Researcher: The target is ribonuclease P protein component 2 from Candidatus Micrarchaeota: MIPTMREKRRYIHFKLECNRRLSETEAKDELYNAILSFLGELGFSKANPRLVEFNDNSGILMCCNPEVQRVKAALALVDKIKGENGCIRVLKVSGMIGKLQ

The starting antibody Fv is: VH: EVKLEESGGGLVQPGGSMKLSCAASGFTSTYSITNWVRQSPEKGLEWVAEIDNFGDDAAIYYAESVKERFTILRDDSKSSVYLQMNSLRAEDTGIYYCSRFTLELIDNTLDDFLVWGAGTTVTVSS VL: DIQMTQSPTSLSASVGETVTITCRTSENVEDDLTWYQQKQGKSPQVLVYNADDLLDGVPSRFSGSGSGTQYSLKINSLQPEDFGTYYCQHDYYVQLTFGGGTKLEIK

Co-folded model of the target and the binder:
Amino acid sequence: MIPTMREKRRYIHFKLECNRRLSETEAKDELYNAILSFLGELGFSKANPRLVEFNDNSGILMCCNPEVQRVKAALALVDKIKGENGCIRVLKVSGMIGKLQ
Amino acid sequence: EVKLEESGGGLVQPGGSMKLSCAASGFTSTYSITNWVRQSPEKGLEWVAEIDNFGDDAAIYYAESVKERFTILRDDSKSSVYLQMNSLRAEDTGIYYCSRFTLELIDNTLDDFLVWGAGTTVTVSS
Amino acid sequence: DIQMTQSPTSLSASVGETVTITCRTSENVEDDLTWYQQKQGKSPQVLVYNADDLLDGVPSRFSGSGSGTQYSLKINSLQPEDFGTYYCQHDYYVQLTFGGGTKLEIK
């Protein structure tokens, strides 16, 4: 048996652009549904998205590295948030050590 | 100043148990991944275990050589990660480091960084 | 597991010389390779990440290069503080793996 593989993860810094301030639960639902709709069940499972930080319509979404471009595409196609006009803007993708303290 | 400090090392007989601690200070309460890495003259640097802080569903992984003998644990109230080591063997001897990969989102700026502790020595000997 | 082979295992050089340390991987790690320096009695410290990105504060005499399965760390004009042990490490998709290390000694 091949040992369980540890996939490298990527971290997407995003902002929800809409007229409402969403709760973390609401944001998670919007993000996950967008990703599921675009990638399908298999793609969602491969991407394994997780909302790891969220505040003031801004947050960090973690996903598996091979799927990061597909996840970004799914987010870019969003044009409604909670049924109202809005979008999801990706600000930065990180998975690299940038600084030491 | 962010800082990791390992403790709990010492001398232990084969088959014995020991618990190491990695105390964190100066970190913000954000997503992070903590690893234990050990070092010996024979094997150099060797990864041991990983735990993240993703809610109640933390991801945990072990090197095959320590699986079923070691347990990594997180205690957020003490800002600490632990390594419980059971059924110790001579080949477990070494310096044990903790390291932490951290994400910070400050003023809509995403930073990431890696910190290492100074290490704690474990000697498994008759 | 991805095998990591560092060469040389040890190297003697004089201050002012230029040296190159190599790391070969058994599989493509897609530039997900980190170089560490470890001085005697200290924990490892990152020098280069993503194969060729120099960490802030690391002197520019250090440089990383390579892709796929072959990577190198080059140190131009060695200084007394550069002597120590150097490790490569990958974090691609299997457990973290380190090279065997390269000990750099003063000649």

Where does it sit?

Modeller: Across strands bearing Lys8, Arg9, Tyr11, His13, Arg50, Glu53 and Ile60, and loops around Arg6 and Ile97. H: and L: mark the antibody's heavy and light chains, each numbered sequentially; unprefixed residues are the target's. All structures and binding outcomes here are computational estimates, not measurements.

Researcher: Take L:N50S/L:V94S. L:Asn50 in CDR-L2 rests against Met96, and L:Val94 in CDR-L3 against Met5. What happens?

Modeller: Predicted affinity rises, and this becomes the parent sequence. L:Ser50 makes no lasting contact, while L:Ser94 forms a backbone-to-backbone hydrogen bond with Arg6. A smaller side chain may let the backbones approach, but either change could be responsible.

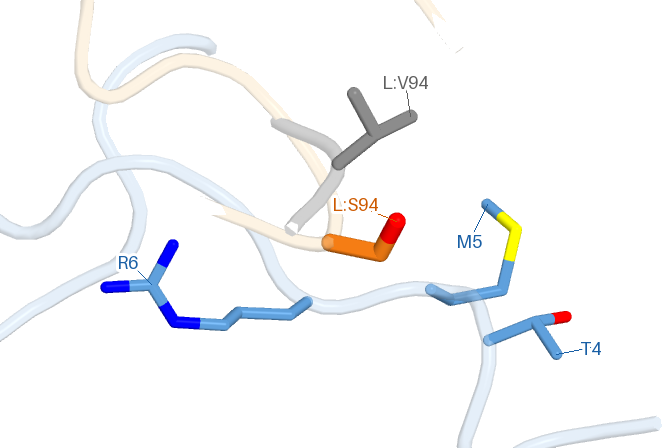
L:V94S beside Thr4, Met5 and Arg6, with the old side chain gray, the new one orange and target residues blue. The close-ups each come from a single predicted structure, whose polar contacts are dashed; the discussion ignores those that don't recur across predictions.

Researcher: What about L:Y93D? That CDR-L3 tyrosine grazes Arg6, Glu7 and Lys8.

Modeller: Predicted affinity holds level, so the parent stays. The aspartate only brushes Arg6, forming no salt bridge, and L:Ser94 loses its backbone bond.

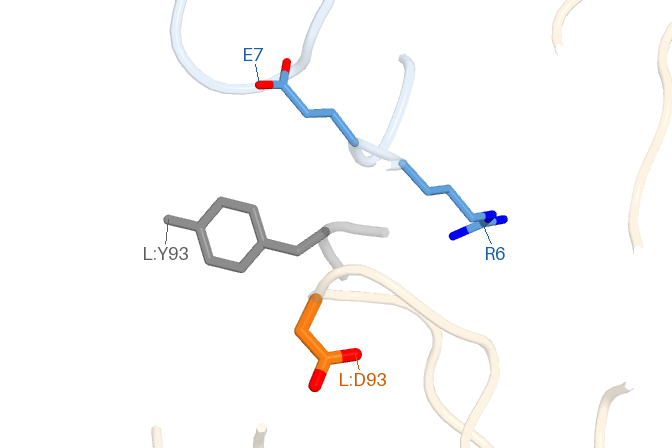
L:Y93D near Arg6 and Glu7.

Researcher: And L:S94T/L:Q95P? The serine has that bond to Arg6, which the glutamine skims.

Modeller: The pair underperforms in silico. Threonine keeps the bond and adds contact with Arg6, while proline makes no steady contact. Elsewhere, hydrogen bonds from H:Tyr31 to Glu53 and H:Asn108 to Ser58 disappear. Proline's rigidity might shift the fit.

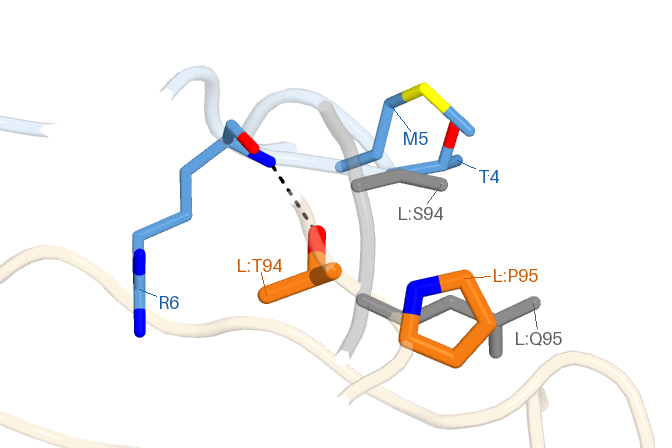
L:S94T/L:Q95P beside Thr4, Met5 and Arg6.

Researcher: Consider H:L105G/H:L114I/L:D56E/L:Y93W. In CDR-H3, H:Leu105 lies against His13, Ser58, Gly59 and Ile60, and H:Leu114 grazes Ile97 and Gln101. L:Asp56 in CDR-L2 is free, and L:Tyr93 makes its light contacts.

Modeller: This step is predicted to destabilize the complex. H:Ile114 engages Ile97, Gly98 and Leu100, L:Trp93 meets Met5 and Glu7, and L:Glu56 brushes Leu100. Glycine, however, gives up the leucine's packing, plausibly outweighing those gains.

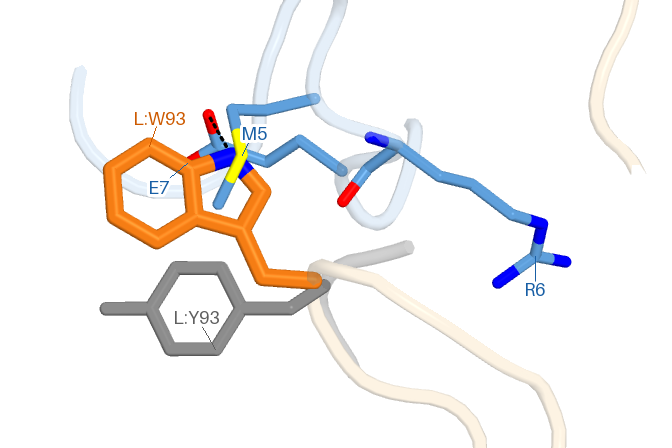
L:Y93W beside Met5, Arg6 and Glu7.

Researcher: How does H:F101W fare? This CDR-H3 phenylalanine presses on Tyr11, Met96 and Ile97.

Modeller: It outperforms the parent sequence in silico and replaces it. Tryptophan contacts Tyr11 and Ile97. It gains no partners, but its broader ring may cover this hydrophobic patch more fully.

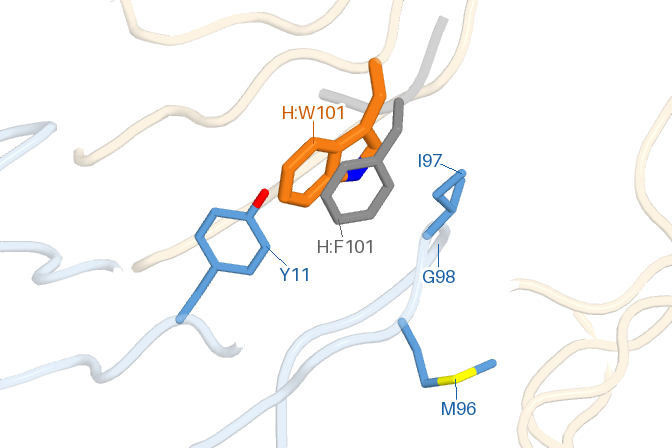
H:F101W among Tyr11, Met96, Ile97 and Gly98.

Researcher: What of L:Y92L, where a CDR-L3 tyrosine leans on Lys8?

Modeller: Predicted affinity falls. Leucine still meets Lys8, and L:Tyr93 picks up Glu7, so the contacts leave the drop unexplained.

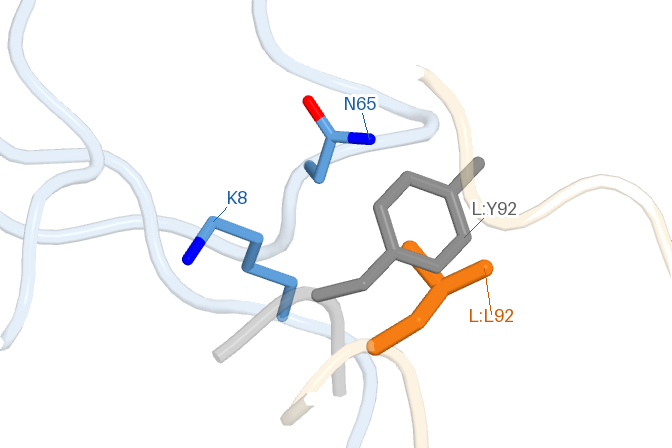
L:Y92L near Lys8 and Asn65.

Researcher: And H:W101F/L:E30Y? The tryptophan sits on Tyr11 and Ile97, while the CDR-L1 glutamate has no steady partner.

Modeller: Together they underperform in silico. Phenylalanine resumes its earlier contacts, and L:Tyr30 finds none. Losing the larger ring is the likely cost, given the earlier single change there.

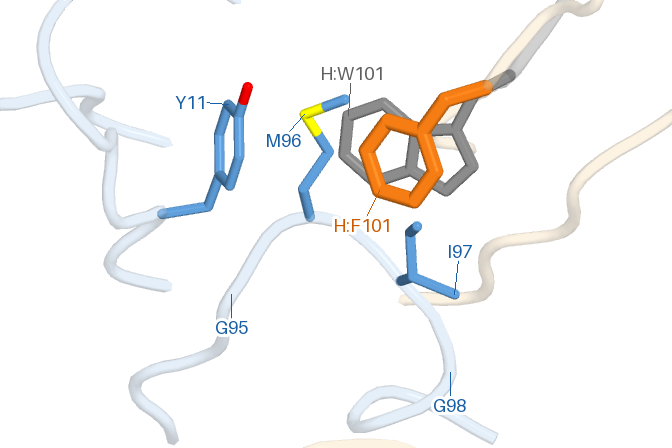
H:W101F beside Tyr11 and the Gly95–Gly98 stretch.

Researcher: Take H:L110V/H:D112W/L:Y92L/L:Y93D. In CDR-H3, H:Leu110 contacts His13 and Ile60, and H:Asp112 hydrogen-bonds to the Gly98 and Lys99 backbone. L:Tyr92 lies on Lys8, and L:Tyr93 now on Met5.

Modeller: The combination is predicted to stabilize the complex and becomes the parent sequence. H:Val110 keeps both contacts, adds Leu100 and forms a backbone hydrogen bond to Gln101. H:Trp112 covers Ile97 and still bonds to Gly98. L:Leu92 stays on Lys8, L:Asp93 skims Arg6, and H:Leu105 gains Glu53 and Phe54. Neither light-chain change helped alone, so better hydrophobic coverage by the heavy-chain pair is a reasonable inference.

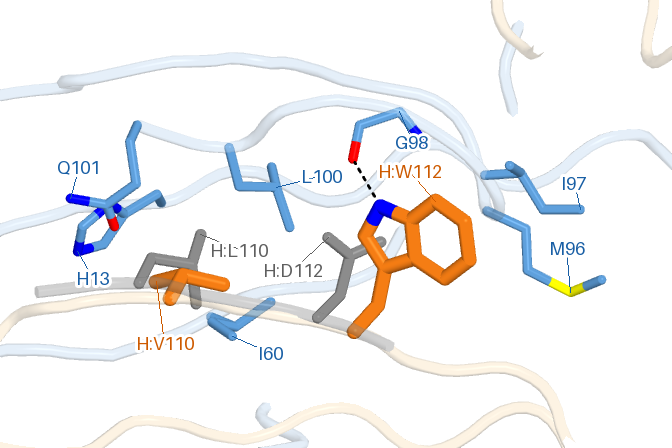
H:D112W/H:L110V near His13, Ile60, Ile97, Gly98, Leu100 and Gln101.

Researcher: What about H:D111Y/L:D91Y? H:Asp111 in CDR-H3 is unengaged, and L:Asp91 in CDR-L3 forms a salt bridge with Arg6.

Modeller: Predicted affinity falls sharply. H:Tyr111 just reaches Gln101, and L:Tyr91 trades the bridge for packing on Met96. H:Glu50 loses its Arg6 bridge too, and H:Trp101 leaves Tyr11. Depriving the arginine of its acidic partners is probably costly.

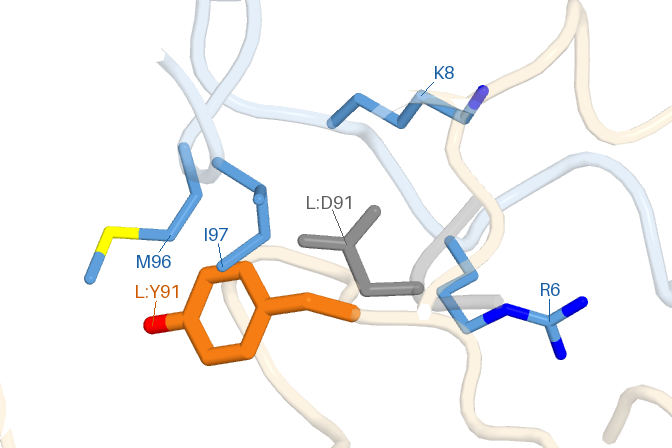
L:D91Y among Arg6, Lys8, Met96 and Ile97.

Researcher: And H:W101H? In this parent, the tryptophan contacts Tyr11 and Met96 and hydrogen-bonds to the Met96 backbone.

Modeller: It underperforms badly in silico. Histidine touches Met96 and Ile97 but loses Tyr11 and the hydrogen bond. Its smaller, more polar ring seems unable to span the patch.

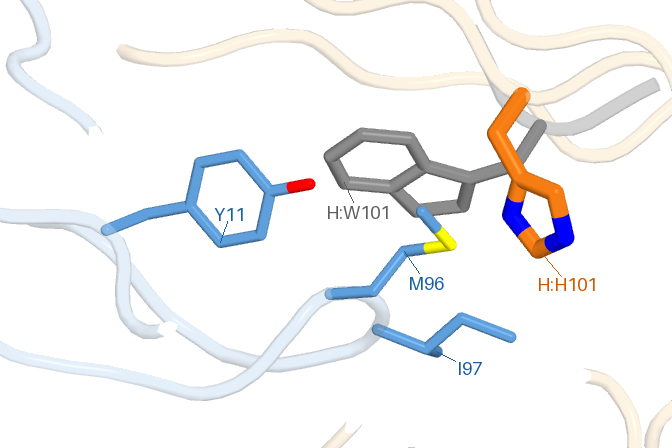
H:W101H beside Tyr11, Met96 and Ile97.

Researcher: Consider H:T30S/H:W101F/H:N108G/H:W112G. H:Thr30 in CDR-H1 grazes Glu53, H:Asn108 in CDR-H3 bonds to Ser58, and the tryptophans hold Tyr11 and the Met96–Gly98 stretch.

Modeller: Expect strong destabilization of the complex. Serine still grazes Glu53, and phenylalanine packs without the Met96 bond. H:Gly108 merely skims His13, and H:Gly112 lets go. Lost packing, lost hydrogen bonds and a floppier loop could all contribute.

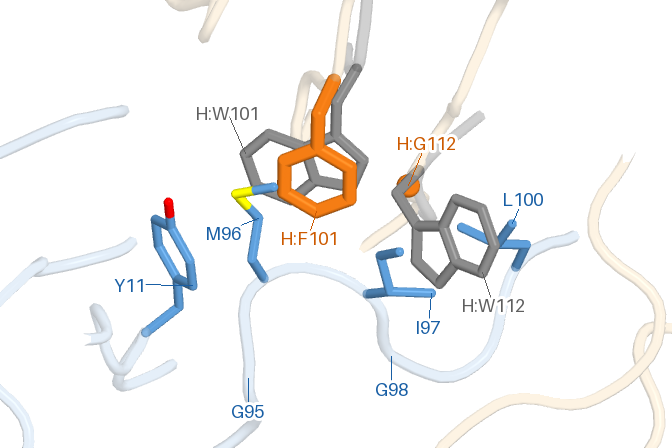
H:W101F/H:W112G near Tyr11, the Gly95–Gly98 stretch and Leu100.

Researcher: How about H:D52E/L:Q95P? H:Asp52 in CDR-H2 hardly reaches Arg9, and L:Gln95 skims Arg6.

Modeller: Predicted affinity falls. The longer glutamate forms a salt bridge with Arg9, and proline again lacks contact. Backbone hydrogen bonds from H:Tyr31 to Glu53 and H:Asp57 to Arg50 vanish, perhaps outweighing the bridge.

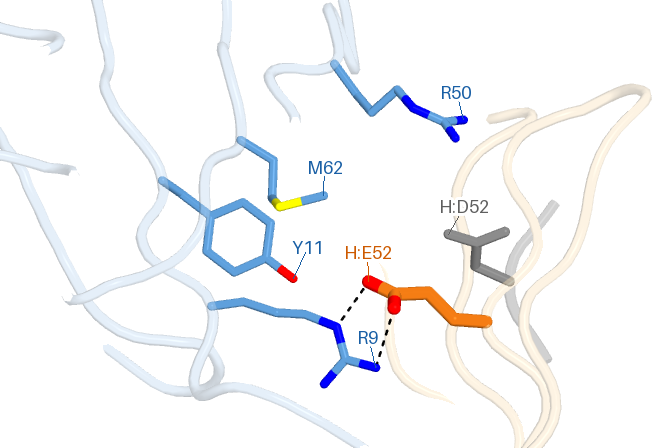
H:D52E among Arg9, Tyr11, Arg50 and Met62.

Researcher: And H:D52E/H:T109L, pairing that change with one at a CDR-H3 threonine resting on Gln101?

Modeller: It roughly ties in silico, so the parent stays. Glutamate bridges Arg9 and Arg50, but leucine only brushes Gln101, and H:Tyr31 again loses its Glu53 bond. The gains and losses may cancel.

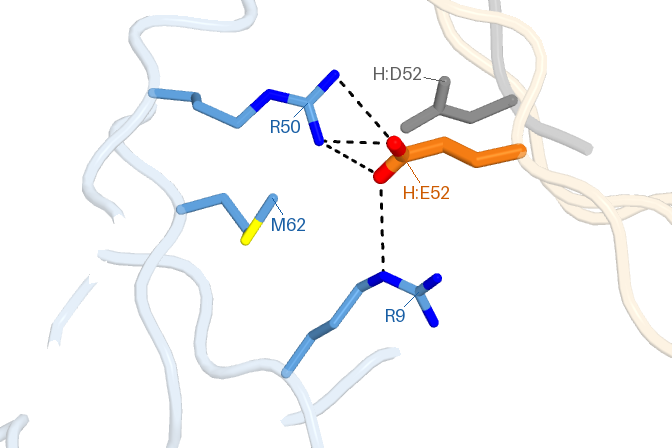
H:D52E near Arg9, Arg50 and Met62.

Researcher: What does H:T109L/L:D91Y do, replacing that threonine and the aspartate paired with Arg6?

Modeller: It is predicted to destabilize the complex. Leucine grazes Gln101, and tyrosine again settles on Met96. Both steps containing L:D91Y decline, pointing to the lost salt bridge, though neither isolates it.

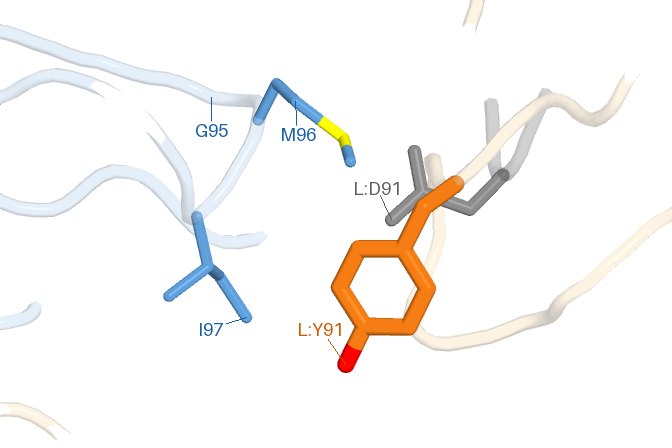
L:D91Y near Gly95, Met96 and Ile97, with the old binder laid onto the new pose.

Researcher: Take H:L105R/L:D32E/L:D93S/L:L96Y. H:Leu105 lies on Glu53 and Phe54, and L:Asp32 in CDR-L1 bridges Lys8 and Arg10. In CDR-L3, L:Asp93 skims Arg6 and L:Leu96 presses against it.

Modeller: Predicted affinity falls steeply. Arginine bridges Glu53 and contacts Asn55 but leaves Phe54, while glutamate keeps Lys8 and drops Arg10. Serine makes only glancing contacts, and tyrosine stays on Arg6. H:Trp101 loses Tyr11 and H:Val110 loses His13, suggesting that CDR-H3 sits less well.

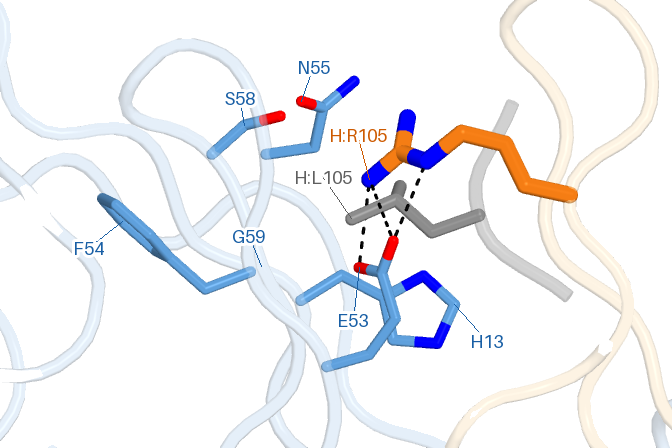
H:L105R near His13, Glu53, Phe54, Asn55, Ser58 and Gly59.

Researcher: And H:D52E/L:D53Q? H:Asp52 has its slight Arg9 contact, and L:Asp53 in CDR-L2 has no steady partner.

Modeller: The pair underperforms in silico. Glutamine stays unengaged, and glutamate bridges Arg9 and Arg50, yet the H:Tyr31 and H:Asp57 backbone bonds break. The H:Tyr31 bond goes in every H:D52E variant, so the extra length may displace neighbouring contacts.

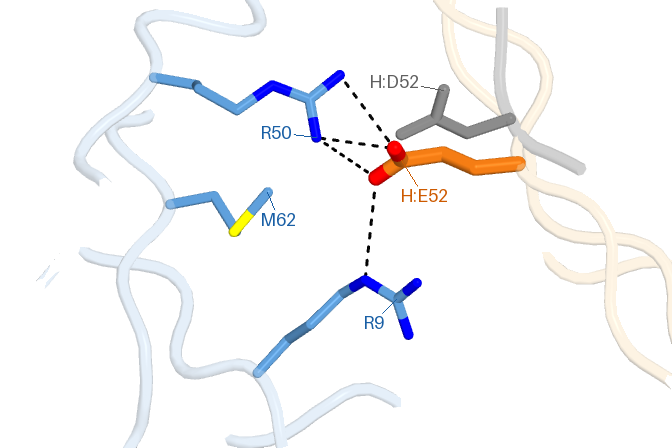
H:D52E beside Arg9, Arg50 and Met62.

Researcher: Which design comes out best overall?

Modeller: The one carrying H:F101W/H:L110V/H:D112W and L:N50S/L:Y92L/L:Y93D/L:V94S. Its predicted affinity is far above the start's, with moderate confidence in the modelled interface. Its sequence is: VH: EVKLEESGGGLVQPGGSMKLSCAASGFTSTYSITNWVRQSPEKGLEWVAEIDNFGDDAAIYYAESVKERFTILRDDSKSSVYLQMNSLRAEDTGIYYCSRWTLELIDNTVDWFLVWGAGTTVTVSS VL: DIQMTQSPTSLSASVGETVTITCRTSENVEDDLTWYQQKQGKSPQVLVYSADDLLDGVPSRFSGSGSGTQYSLKINSLQPEDFGTYYCQHDLDSQLTFGGGTKLEIK

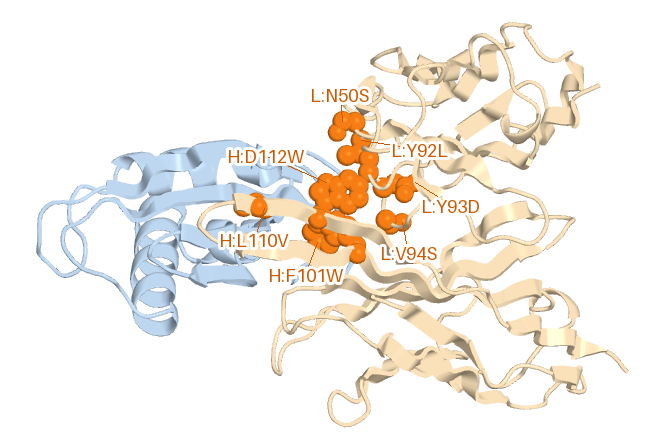
The whole final complex, with the target pale blue, the binder pale orange and side chains differing from the start as orange spheres.

Researcher: What does this target want from a binder?

Modeller: The predictions favor hydrophobic CDR-H3 side chains flanked by acidic partners for the target's basic residues. The clearest preference is H:Trp101 across Tyr11 and Met96, since phenylalanine and histidine both do worse. Combined changes also support H:Trp112 on Ile97, compact H:Val110 among His13, Ile60 and Leu100, and H:Leu105 against Glu53 and Phe54.

Around them, the favored design pairs L:Asp91 with Arg6, H:Glu50 with Arg6 and Arg9, and L:Asp32 with Lys8 and Arg10. It also preserves the backbone bonds from H:Tyr31 to Glu53 and H:Asp57 to Arg50.

The predictions argue against shrinking H:Trp101 and, less directly, against glycine at CDR-H3 contact positions, tyrosine at L:91 and proline at L:95. Extra salt bridges from H:Glu52 or H:Arg105 bring no predicted gain in these combinations, where existing packing or backbone bonds give way.